# Mutating an antibody Fv against a PTS system protein

The target is a PTS system protein from the Terrabacteria group: MKILAVCGMGLGSGLLLRMQAEKALKQLGVQADVEVSDMGSARALSATADLIITSEELAQQLGNVKPRVVTITNFVNLAEMVAKLEEALKDR

The starting Fv, with VH and VL each numbered sequentially, is: VH: EVQLVESGGGLVQPGGSLRLSCAASGFTSSSASMNWVRQAPGKGLEWVGQILSKYLSYTTHYAESVKGRFTISRDDSKNSLYLQMNSLKTEDTAVYYCAREDPADPGMLYWGQGTTVTVSS VL: DIVMTQTPLSLSVTPGQPASISCKSSQSIDPDIVALFNNWVLQKPGQSPQRLIYEASKRASGVPDRFSGSGSGTDFTLKISRVEAEDVGVYYCMQIFLTLTFGQGTKLEIK

Folding the sequences together gives this model.
């Protein structure tokens, strides 16, 4: 499973998003590769991704893409990440 | 091959204005935030402000010490970052650096060589 | 507001001796997040800052293995096992968390 973490909200935000996603996936017992992308590359990389994690603002800029897009409001809130990934992955 | 080059520094009187530029080359994406950092003579590094990418509407943020006096802008067609400094004070005397993340190496900063601003009567 | 507090602010070291610099972040979030964004840079005389350590303990490319970083919670340490003449300059701890926050710097000189 490939998850695409799309951010650009400031310095280091991609590392933060990836780390929180990796921690949440470990808590959920799910194996996935989390790849960080900027917006310039995100649409092209989305073609090979199973899931996208990003902010609401960037999700709107992505528009229509094949994988499900999960939006995170508070990137430092691990409980939010766990809950939203659990919901997005329950039908898999 | 990644390069950041600042220019536009000089001597200016208190209350004056100056515009700094930073030309970027060797970067493959305009999706990164761009930052200004300064260093007063004999002092440490101080973050001045940032401008986000077009995907975040070029949103800007500033250190409290410069808010209302400094304006950051960017021109993606020229790969350039700008700092408009108005109402300059002697404490604004510093070497000004631009800094930016490389999308290929997230969390790692590239720095320019700096340009010197001296605010003196 | 995040404050990065470095100690000491100045070091004078005999060549071949070890050096250690401490940095404390006032950031109150998850320690793993604080560690992720902890960096060390060296500013040699007349140069721009150069990267040494990122993610608290990872050496940047080209940095000699005599440099090491460590951290627990909000407390971070940069160590130089054997100081060399080329190591002179000002060392900054730096937090890259959406913006940039710097410690006051530690000036390292050769005695």
């Amino acid at each position: 499973m490939k998850i695409l973490a799309v951010c650009g909200m400031g310095l280091g935000s991609g590392l933060l998003l990836r780390m929180q996603a990796e921690k949440a996936l470990k808590q959920l017992g799910v194996q996935a590769d989390v790849e960080v992308s900027d917006m310039g590359s995100a649409r092209a990389l989305s073609a090979t991704a199973d899931l996208i994690i990003t902010s609401e603002e960037l999700a709107q800029q992505l528009g229509n893409v094949k994988p499900r897009v999960v939006t995170i409001t508070n990137f430092v809130n691990l409980a939010e990440m766990v809950a939203k990934l659990e919901e997005a992955l329950k039908d898999r | 091959e990644v390069q950041l080059v600042e220019s536009g520094g000089g001597l200016v009187q208190p209350g004056g204005s100056l515009r700094l530029s930073c030309a970027a080359s060797g970067f493959t994406s305009s999706s990164a935030s761009m930052n200004w950092v300064r260093q007063a003579p004999g002092k440490g590094l101080e973050w001045v402000g940032q401008i986000l990418s077009k995907y975040l509407s070029y949103t800007t943020h500033y250190a409290e010490s410069v808010k209302g006096r400094f304006t950051i802008s960017r021109d993606d067609s020229k790969n350039s970052l700008y700092l408009q400094m108005n109402s300059l004070k002697t404490e604004d005397t510093a070497v000004y650096y631009c800094a930016r993340e490389d999308p290929a190496d997230p969390g790692m900063l590239y720095w320019g060589q700096g340009t010197t601003v001296t605010v003196s009567s | 507001d995040i404050v990065m507090t470095q100690t000491p602010l100045s070091l004078s070291v005999t060549p071949g001796q070890p050096a250690s610099i401490s940095c404390k972040s006032s950031q109150s979030i998850d320690p793993d997040i604080v560690a992720l964004f902890n960096n060390w840079v060296l500013q040699k005389p007349g140069q721009s800052p150069q990267r040494l350590i990122y993610e608290a303990s990872k050496r940047a490319s080209g940095v000699p293995d005599r440099f090491s970083g460590s951290g627990s919670g909000t407390d971070f340490t940069l160590k130089i096992s054997r100081v060399e003449a080329e190591d002179v300059g000002v060392y900054y701890c730096m937090q890259i968390f959406l913006t940039l926050t710097f410690g006051q710097g530690t000036k390292l000189e050769i005695k």

All structures and binding outcomes here are computer predictions, not measurements.

## 1. VH L52I

What's the binding verdict on VH L52I, with the starting Fv as the template?

Prediction: Indifferent, with no real change. VH Leu52 in CDR-H2 rests against target Met9, and isoleucine does the same. Either aliphatic shape seems to suit the nonpolar methionine. The template stays.

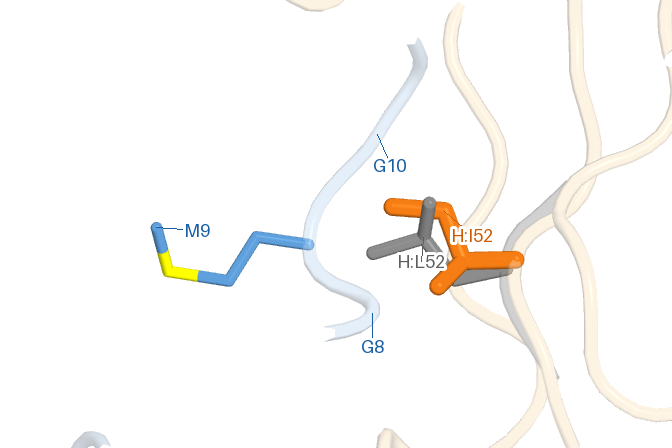
VH L52I, with the old side chain gray, the new one orange, and target Gly8, Met9 and Gly10 blue. In every panel, a dashed line is a polar contact in that particular model; the description keeps to bonds found in a majority of the models.

## 2. VH E101I

How does VH E101I rate as a modification?

Prediction: Neutral for binding, most likely. VH Glu101 in CDR-H3 touches target Leu11 and hydrogen-bonds to the Gly12 backbone. Isoleucine keeps only the Leu11 contact, while VH Asn35, VH Leu109 and VL Ile96 lose theirs. The contacts do not explain why these losses are tolerated.

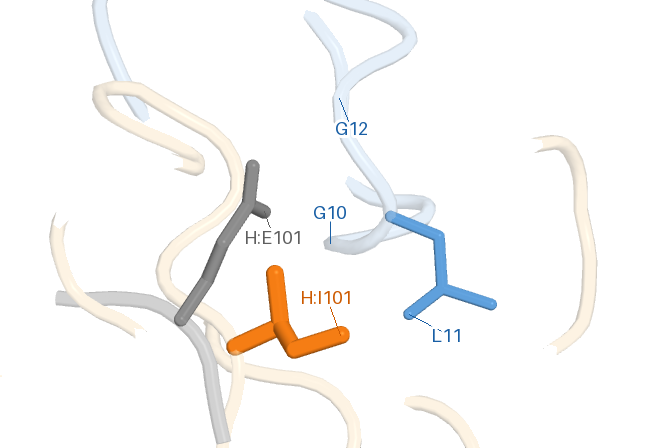
VH E101I beside target Gly10, Leu11 and Gly12.

## 3. VH S29R/VL E55D

Can I order VH S29R/VL E55D without worrying about losing binding?

Prediction: Yes, binding should hold steady. VH Ser29 in CDR-H1 hydrogen-bonds to target Asp38, whereas arginine only grazes that area, and VH Ser31 loses its bond to target Gly40. The shorter VL Asp55 gives up a faint contact with target Leu15. These interactions appear dispensable here.

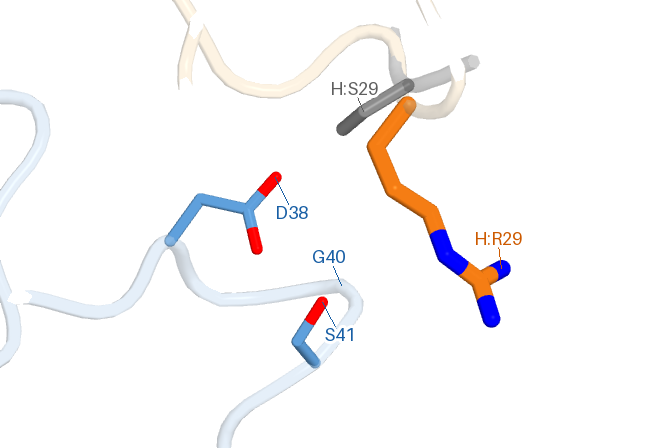
VH S29R beside target Asp38, Gly40 and Ser41.

## 4. VH S31Q

What's the binding verdict on VH S31Q?

Prediction: Indifferent, with no real change. Glutamine keeps this CDR-H1 position against target Asp38 but lacks serine's hydrogen bond to the target Gly40 backbone. Again, that bond seems to matter little.

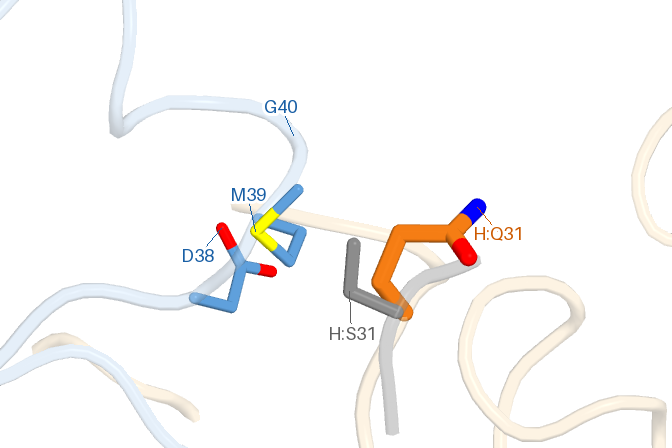
VH S31Q near target Asp38, Met39 and Gly40.

## 5. VH M108E/VL N38L

How does VH M108E/VL N38L rate?

Prediction: Neutral, most likely. Neither the CDR-H3 position nor the CDR-L1 position consistently reaches the target, before or after mutation. That may be why such sharp changes in polarity have so little effect.

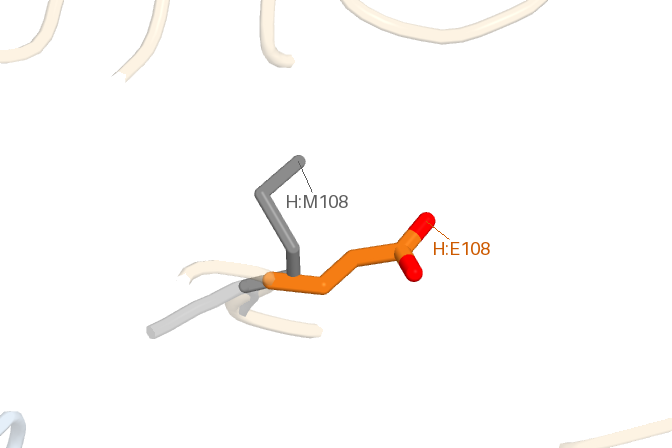
VH M108E, with no target residue close enough to draw.

## 6. VH S29K/VL L98M

Can I order VH S29K/VL L98M without losing binding?

Prediction: Yes, binding should hold steady. VH Lys29 forfeits the hydrogen bond to target Asp38. In CDR-L3, VL Met98 keeps leucine's contact with target Gly10 and also reaches Ser13. Its hydrogen bond with target Leu11 survives, as a bond between backbones can when a side chain changes.

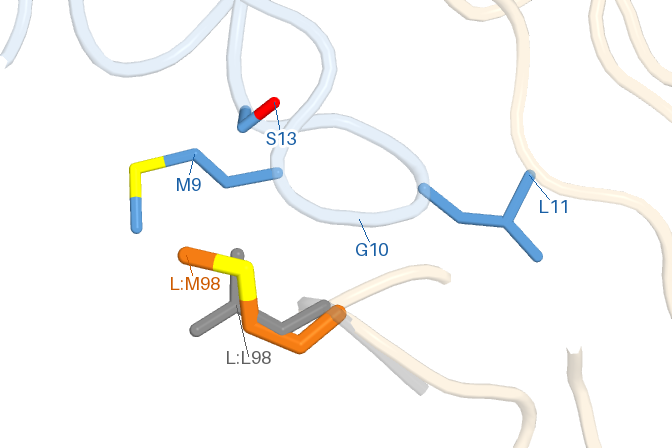
VL L98M near target Met9, Gly10, Leu11 and Ser13.

## 7. VL I33Y/L36G

What's the binding verdict on VL I33Y/L36G?

Prediction: Indifferent, with no real change. In CDR-L1, VL Tyr33 retains isoleucine's contacts with target Leu16 and Met19, leaves Val76 and hydrogen-bonds to Gln20. VL Gly36 only skims target Leu15 and Met19, which leucine covered, while VL Glu55 gains a salt bridge to target Arg18. Gains and losses may cancel.

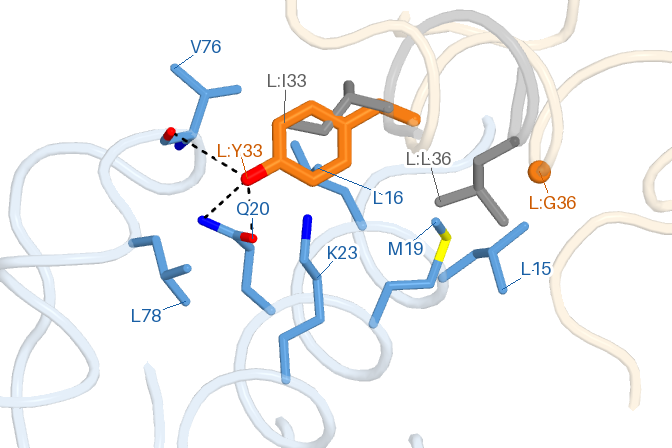
VL I33Y/L36G with target residues including Leu15, Leu16, Met19, Gln20 and Val76.

## 8. VH S31H/S33N

How does VH S31H/S33N rate?

Prediction: Neutral, most likely. VH His31 leans on target Gly40, giving up serine's hydrogen bond there and its contact with target Asp38. VH Ser33 only brushes target Gly10 and Leu11, whereas asparagine meets Gly10 and bonds to the Gly8 and Gly10 backbones. The new hydrogen bonds may merely repay the cost of displacing water.

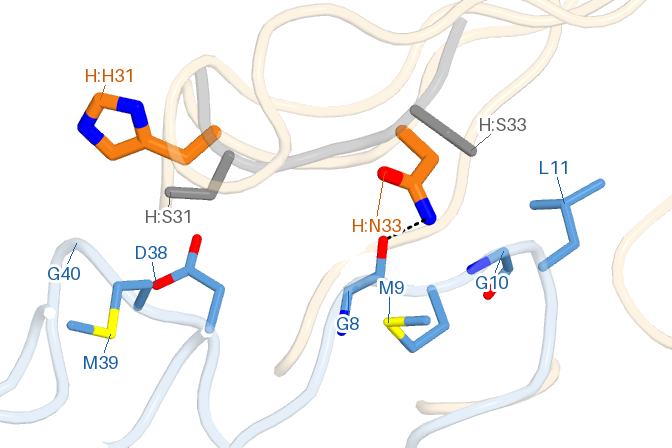
VH S31H/S33N with target residues including Gly8, Gly10, Asp38 and Gly40.

## 9. VH L56N/VL L100D

Can I order VH L56N/VL L100D without losing binding?

Prediction: No, binding likely drops. VH Leu56 in CDR-H2 nestles among target Gly8, Met9, Glu57 and Leu58, but asparagine keeps only Met9. VL Asp100 in CDR-L3 loses leucine's contact with target Leu11, from which VH Asn35 and Leu109 also withdraw. Both mutations put polar groups where hydrophobic ones fitted, so either could be responsible. The starting Fv remains the template.

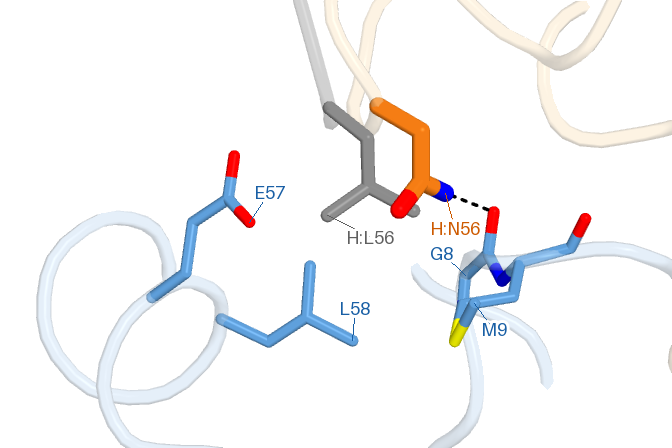
VH L56N among target Gly8, Met9, Glu57 and Leu58.

## 10. VH S30N/VL L36A

What's the binding verdict on VH S30N/VL L36A?

Prediction: Favorable, with stronger binding. VL Leu36 touches target Leu15 and Met19, and alanine keeps just Met19. Target Leu15 now meets VL Phe37 and parts from VH Pro106. VH position 30 makes no lasting contact in either form. A smaller VL side chain may let CDR-L1 settle against the target helix, though neither mutation is tested alone. This variant becomes the template.

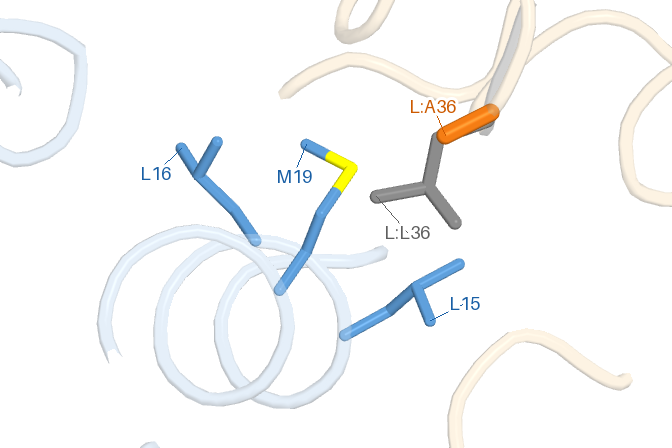
VL L36A beside target Leu15, Leu16 and Met19.

## 11. VH L56D/VL F37L

How does VH L56D/VL F37L rate?

Prediction: Neutral, most likely. VH Asp56 touches target Met9 and bonds to its backbone, but loses leucine's other contacts and brings a negative charge near target Glu57. In CDR-L1, VL Phe37 lies against target Gly12, Leu15 and Leu16, whereas leucine only grazes Gly12 and Leu15. The contacts alone do not explain the even result, and the template stays.

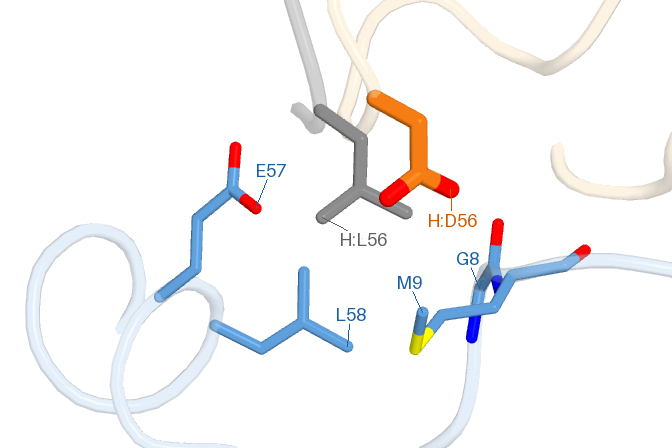
VH L56D among target Gly8, Met9, Glu57 and Leu58.

## 12. VL F37L

Can I order VL F37L alone without losing binding?

Prediction: Yes, binding should improve. Of the ring's contacts, VL Leu37 keeps only target Leu16, which VL Ile33 releases, and VL Glu55 forms a salt bridge with target Arg18. The smaller side chain may fit the helix more comfortably. By comparison, VH L56D appears to cancel this benefit in variant 11. VL F37L joins the template.

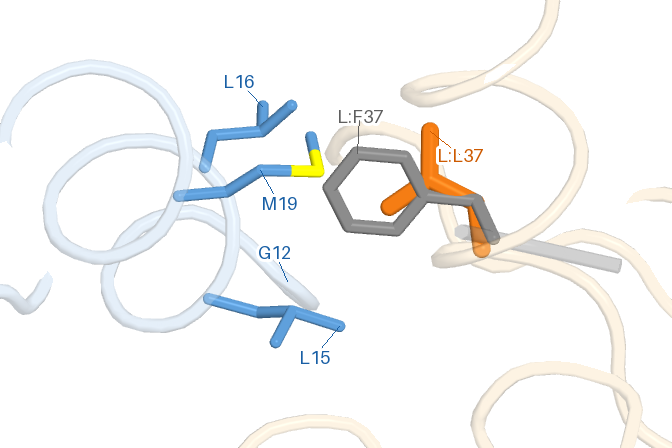
VL F37L near target Gly12, Leu15, Leu16 and Met19.

## 13. VH N35Y/Y55W

What's the binding verdict on VH N35Y/Y55W?

Prediction: Unfavorable, with weaker binding. VH Tyr35 keeps asparagine's contact with target Leu11 and adds a bond to its backbone, but VH Glu101 loses its bond to target Gly12 and VL Leu98 leaves target Gly10. In CDR-H2, VH Tyr55 spans target Met39 and Gln61, while tryptophan holds only Met39. Extra bulk at either position may disturb the fit. The template stays.

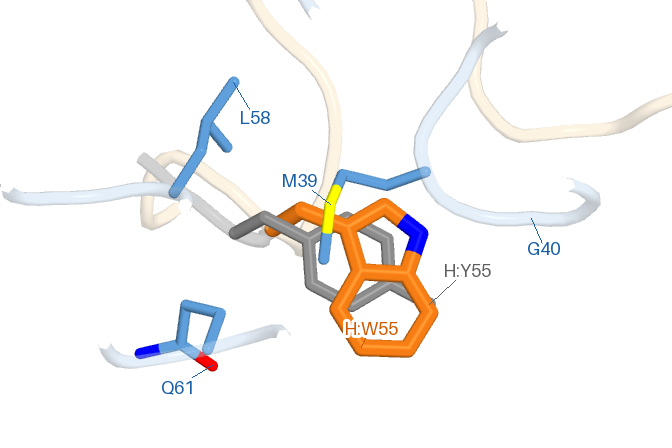
VH Y55W near target Met39, Gly40, Leu58 and Gln61.

## 14. VH S33P/VL I29L

How does VH S33P/VL I29L rate?

Prediction: Beneficial, most likely. Both original residues make only glancing contact. Now VH Pro33 sits against target Gly8 and Gly10, and VL Leu29 against target Val76. Glycines leave a loop's backbone accessible to a compact ring, and leucine suits the nonpolar valine. Together they may outweigh the lost salt bridges from VL Asp30 and Glu55 to target Lys23 and Arg18, respectively. Both mutations join the template.

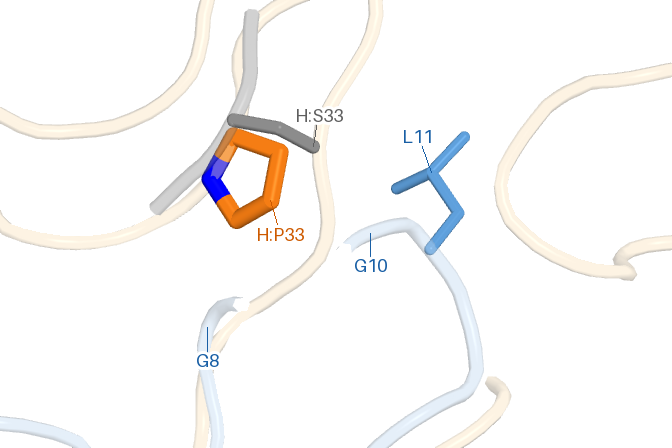
VH S33P beside target Gly8, Gly10 and Leu11.

## 15. VH L56K/P106F

Can I order VH L56K/P106F without losing binding?

Prediction: No, binding likely drops sharply. VH Lys56 forms a salt bridge with target Glu57 but loses leucine's contacts with target Gly8 and Leu58. In CDR-H3, VH Phe106 keeps target Val36 and trades Leu15 for Cys7. VH Pro33, Leu52 and Pro103 also lose contacts, suggesting a wider disruption that either mutation could cause. Neither is kept.

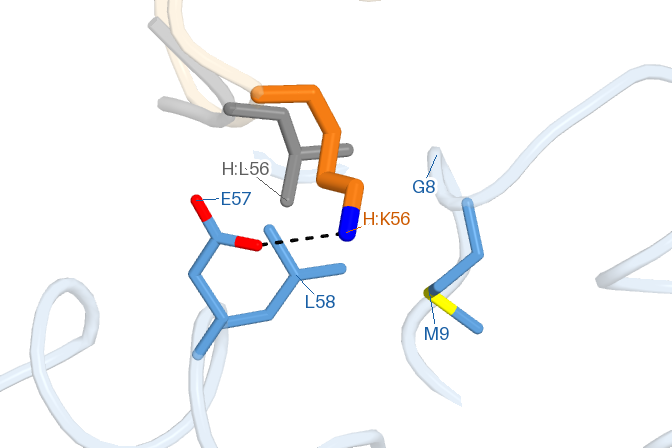
VH L56K among target Gly8, Met9, Glu57 and Leu58.

## 16. VH S29D/Y55V

What's the binding verdict on VH S29D/Y55V?

Prediction: Unfavorable, with much weaker binding. VH Asp29 replaces serine's hydrogen bond to target Asp38 with a close approach of like charges. VH Val55 still reaches target Met39 and Gln61, though it offers less surface than tyrosine. Repulsion is a plausible cause, since earlier variants tolerate losing the bond, but the missing ring may also matter. The template stays.

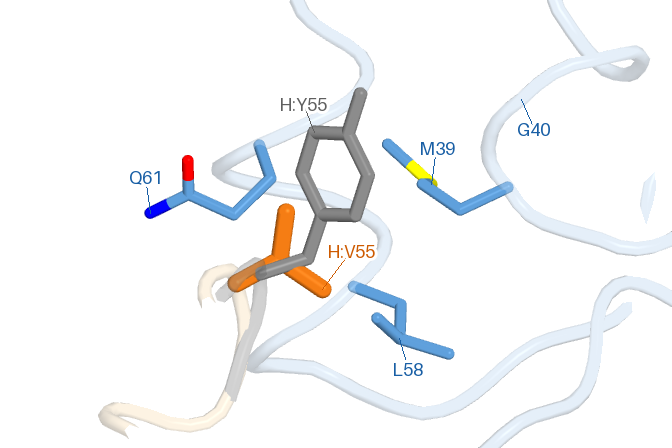
VH Y55V near target Met39, Gly40, Leu58 and Gln61.

## 17. VH E101L

How does VH E101L rate?

Prediction: Very harmful, most likely. Leucine still touches target Leu11 but loses glutamate's bond to the target Gly12 backbone. VH Pro106 also parts from target Val36, and VH Leu109 from target Leu11. Isoleucine loses the same bond harmlessly in variant 2, so the bond alone is no explanation. Side-chain shape or the changed template may make the difference. Glutamate stays.

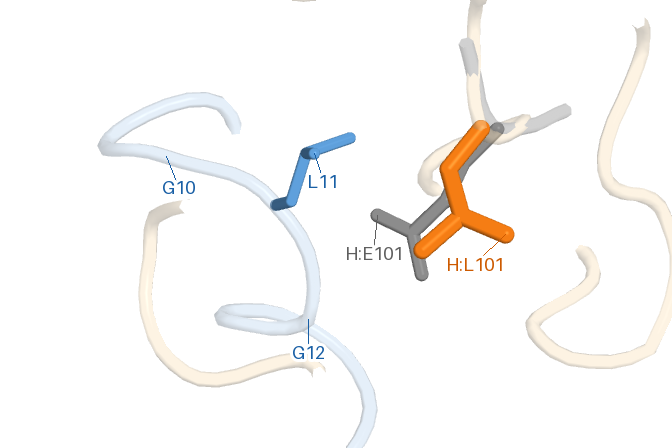
VH E101L beside target Gly10, Leu11 and Gly12.

## 18. VH S29R/P33A

Can I order VH S29R/P33A without losing binding?

Prediction: No, binding likely drops. VH Arg29 loses the hydrogen bond to target Asp38, although VH Ser31 picks one up. VH Ala33 leaves target Gly8 and scarcely reaches Gly10, and VH Tyr55 leaves target Gln61. Since variant 3 tolerates the arginine, removing proline is the likelier cause, though it is not isolated. The template stays.

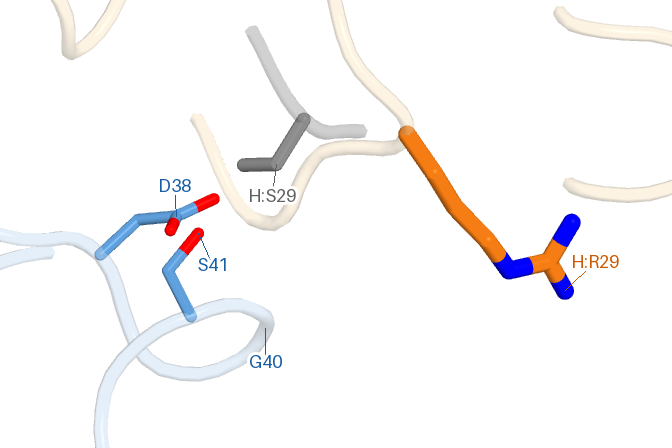
VH S29R beside target Asp38, Gly40 and Ser41.

## What this target wants from a binder

The best design overall is variant 14, predicted to bind far better than the start, with a confidently modelled interface. It carries VH S30N/S33P and VL I29L/L36A/F37L.

Its sequence is: VH: EVQLVESGGGLVQPGGSLRLSCAASGFTSNSAPMNWVRQAPGKGLEWVGQILSKYLSYTTHYAESVKGRFTISRDDSKNSLYLQMNSLKTEDTAVYYCAREDPADPGMLYWGQGTTVTVSS VL: DIVMTQTPLSLSVTPGQPASISCKSSQSLDPDIVAALNNWVLQKPGQSPQRLIYEASKRASGVPDRFSGSGSGTDFTLKISRVEAEDVGVYYCMQIFLTLTFGQGTKLEIK

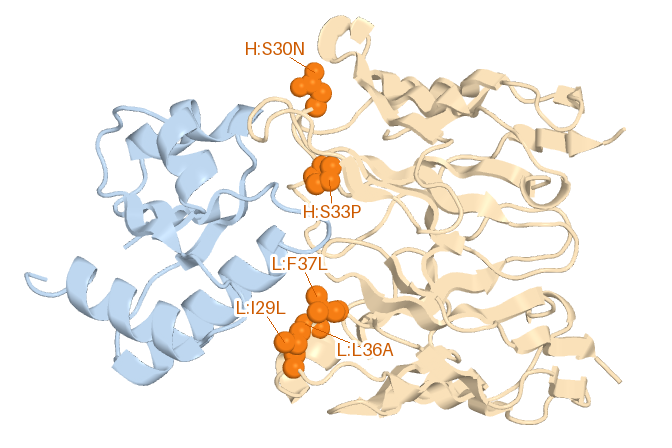
The final complex, with the target pale blue, the binder pale orange and side chains that differ from the start as orange spheres.

The predictions favor a close, largely nonpolar fit around the target loop from Gly8 to Gly12. Compact VH Pro33 meets target Gly8 and Gly10, while VH Leu52 and Leu56 cover target Met9, with isoleucine tolerated at VH position 52. Target Leu11 is surrounded by VH Asn35, Glu101 and Leu109 and by VL Ile96 and Leu100. VH Glu101 and the backbone of VL Leu98 supply hydrogen bonds to the loop.

Along the target helix bearing Leu16 and Met19, they favor modest aliphatic side chains, VL Ala36 and Leu37, with acidic VL Asp32 facing target Lys23. Hydrophobic VL Leu29, Ile33 and Phe97 gather around target Val76. Small polar VH Ser29 and Ser31 meet target Asp38, and VH Tyr55 spans target Met39 and Gln61.

The predictions disfavor leucine at VH position 101 and polar or charged replacements for VH Leu56. On the evidence of paired mutations only, they also argue against aspartate at VH position 29 or VL position 100, bulky rings at VH positions 35 and 106, and replacing VH Pro33 or Tyr55. An added hydrogen bond or salt bridge does not by itself promise stronger predicted binding.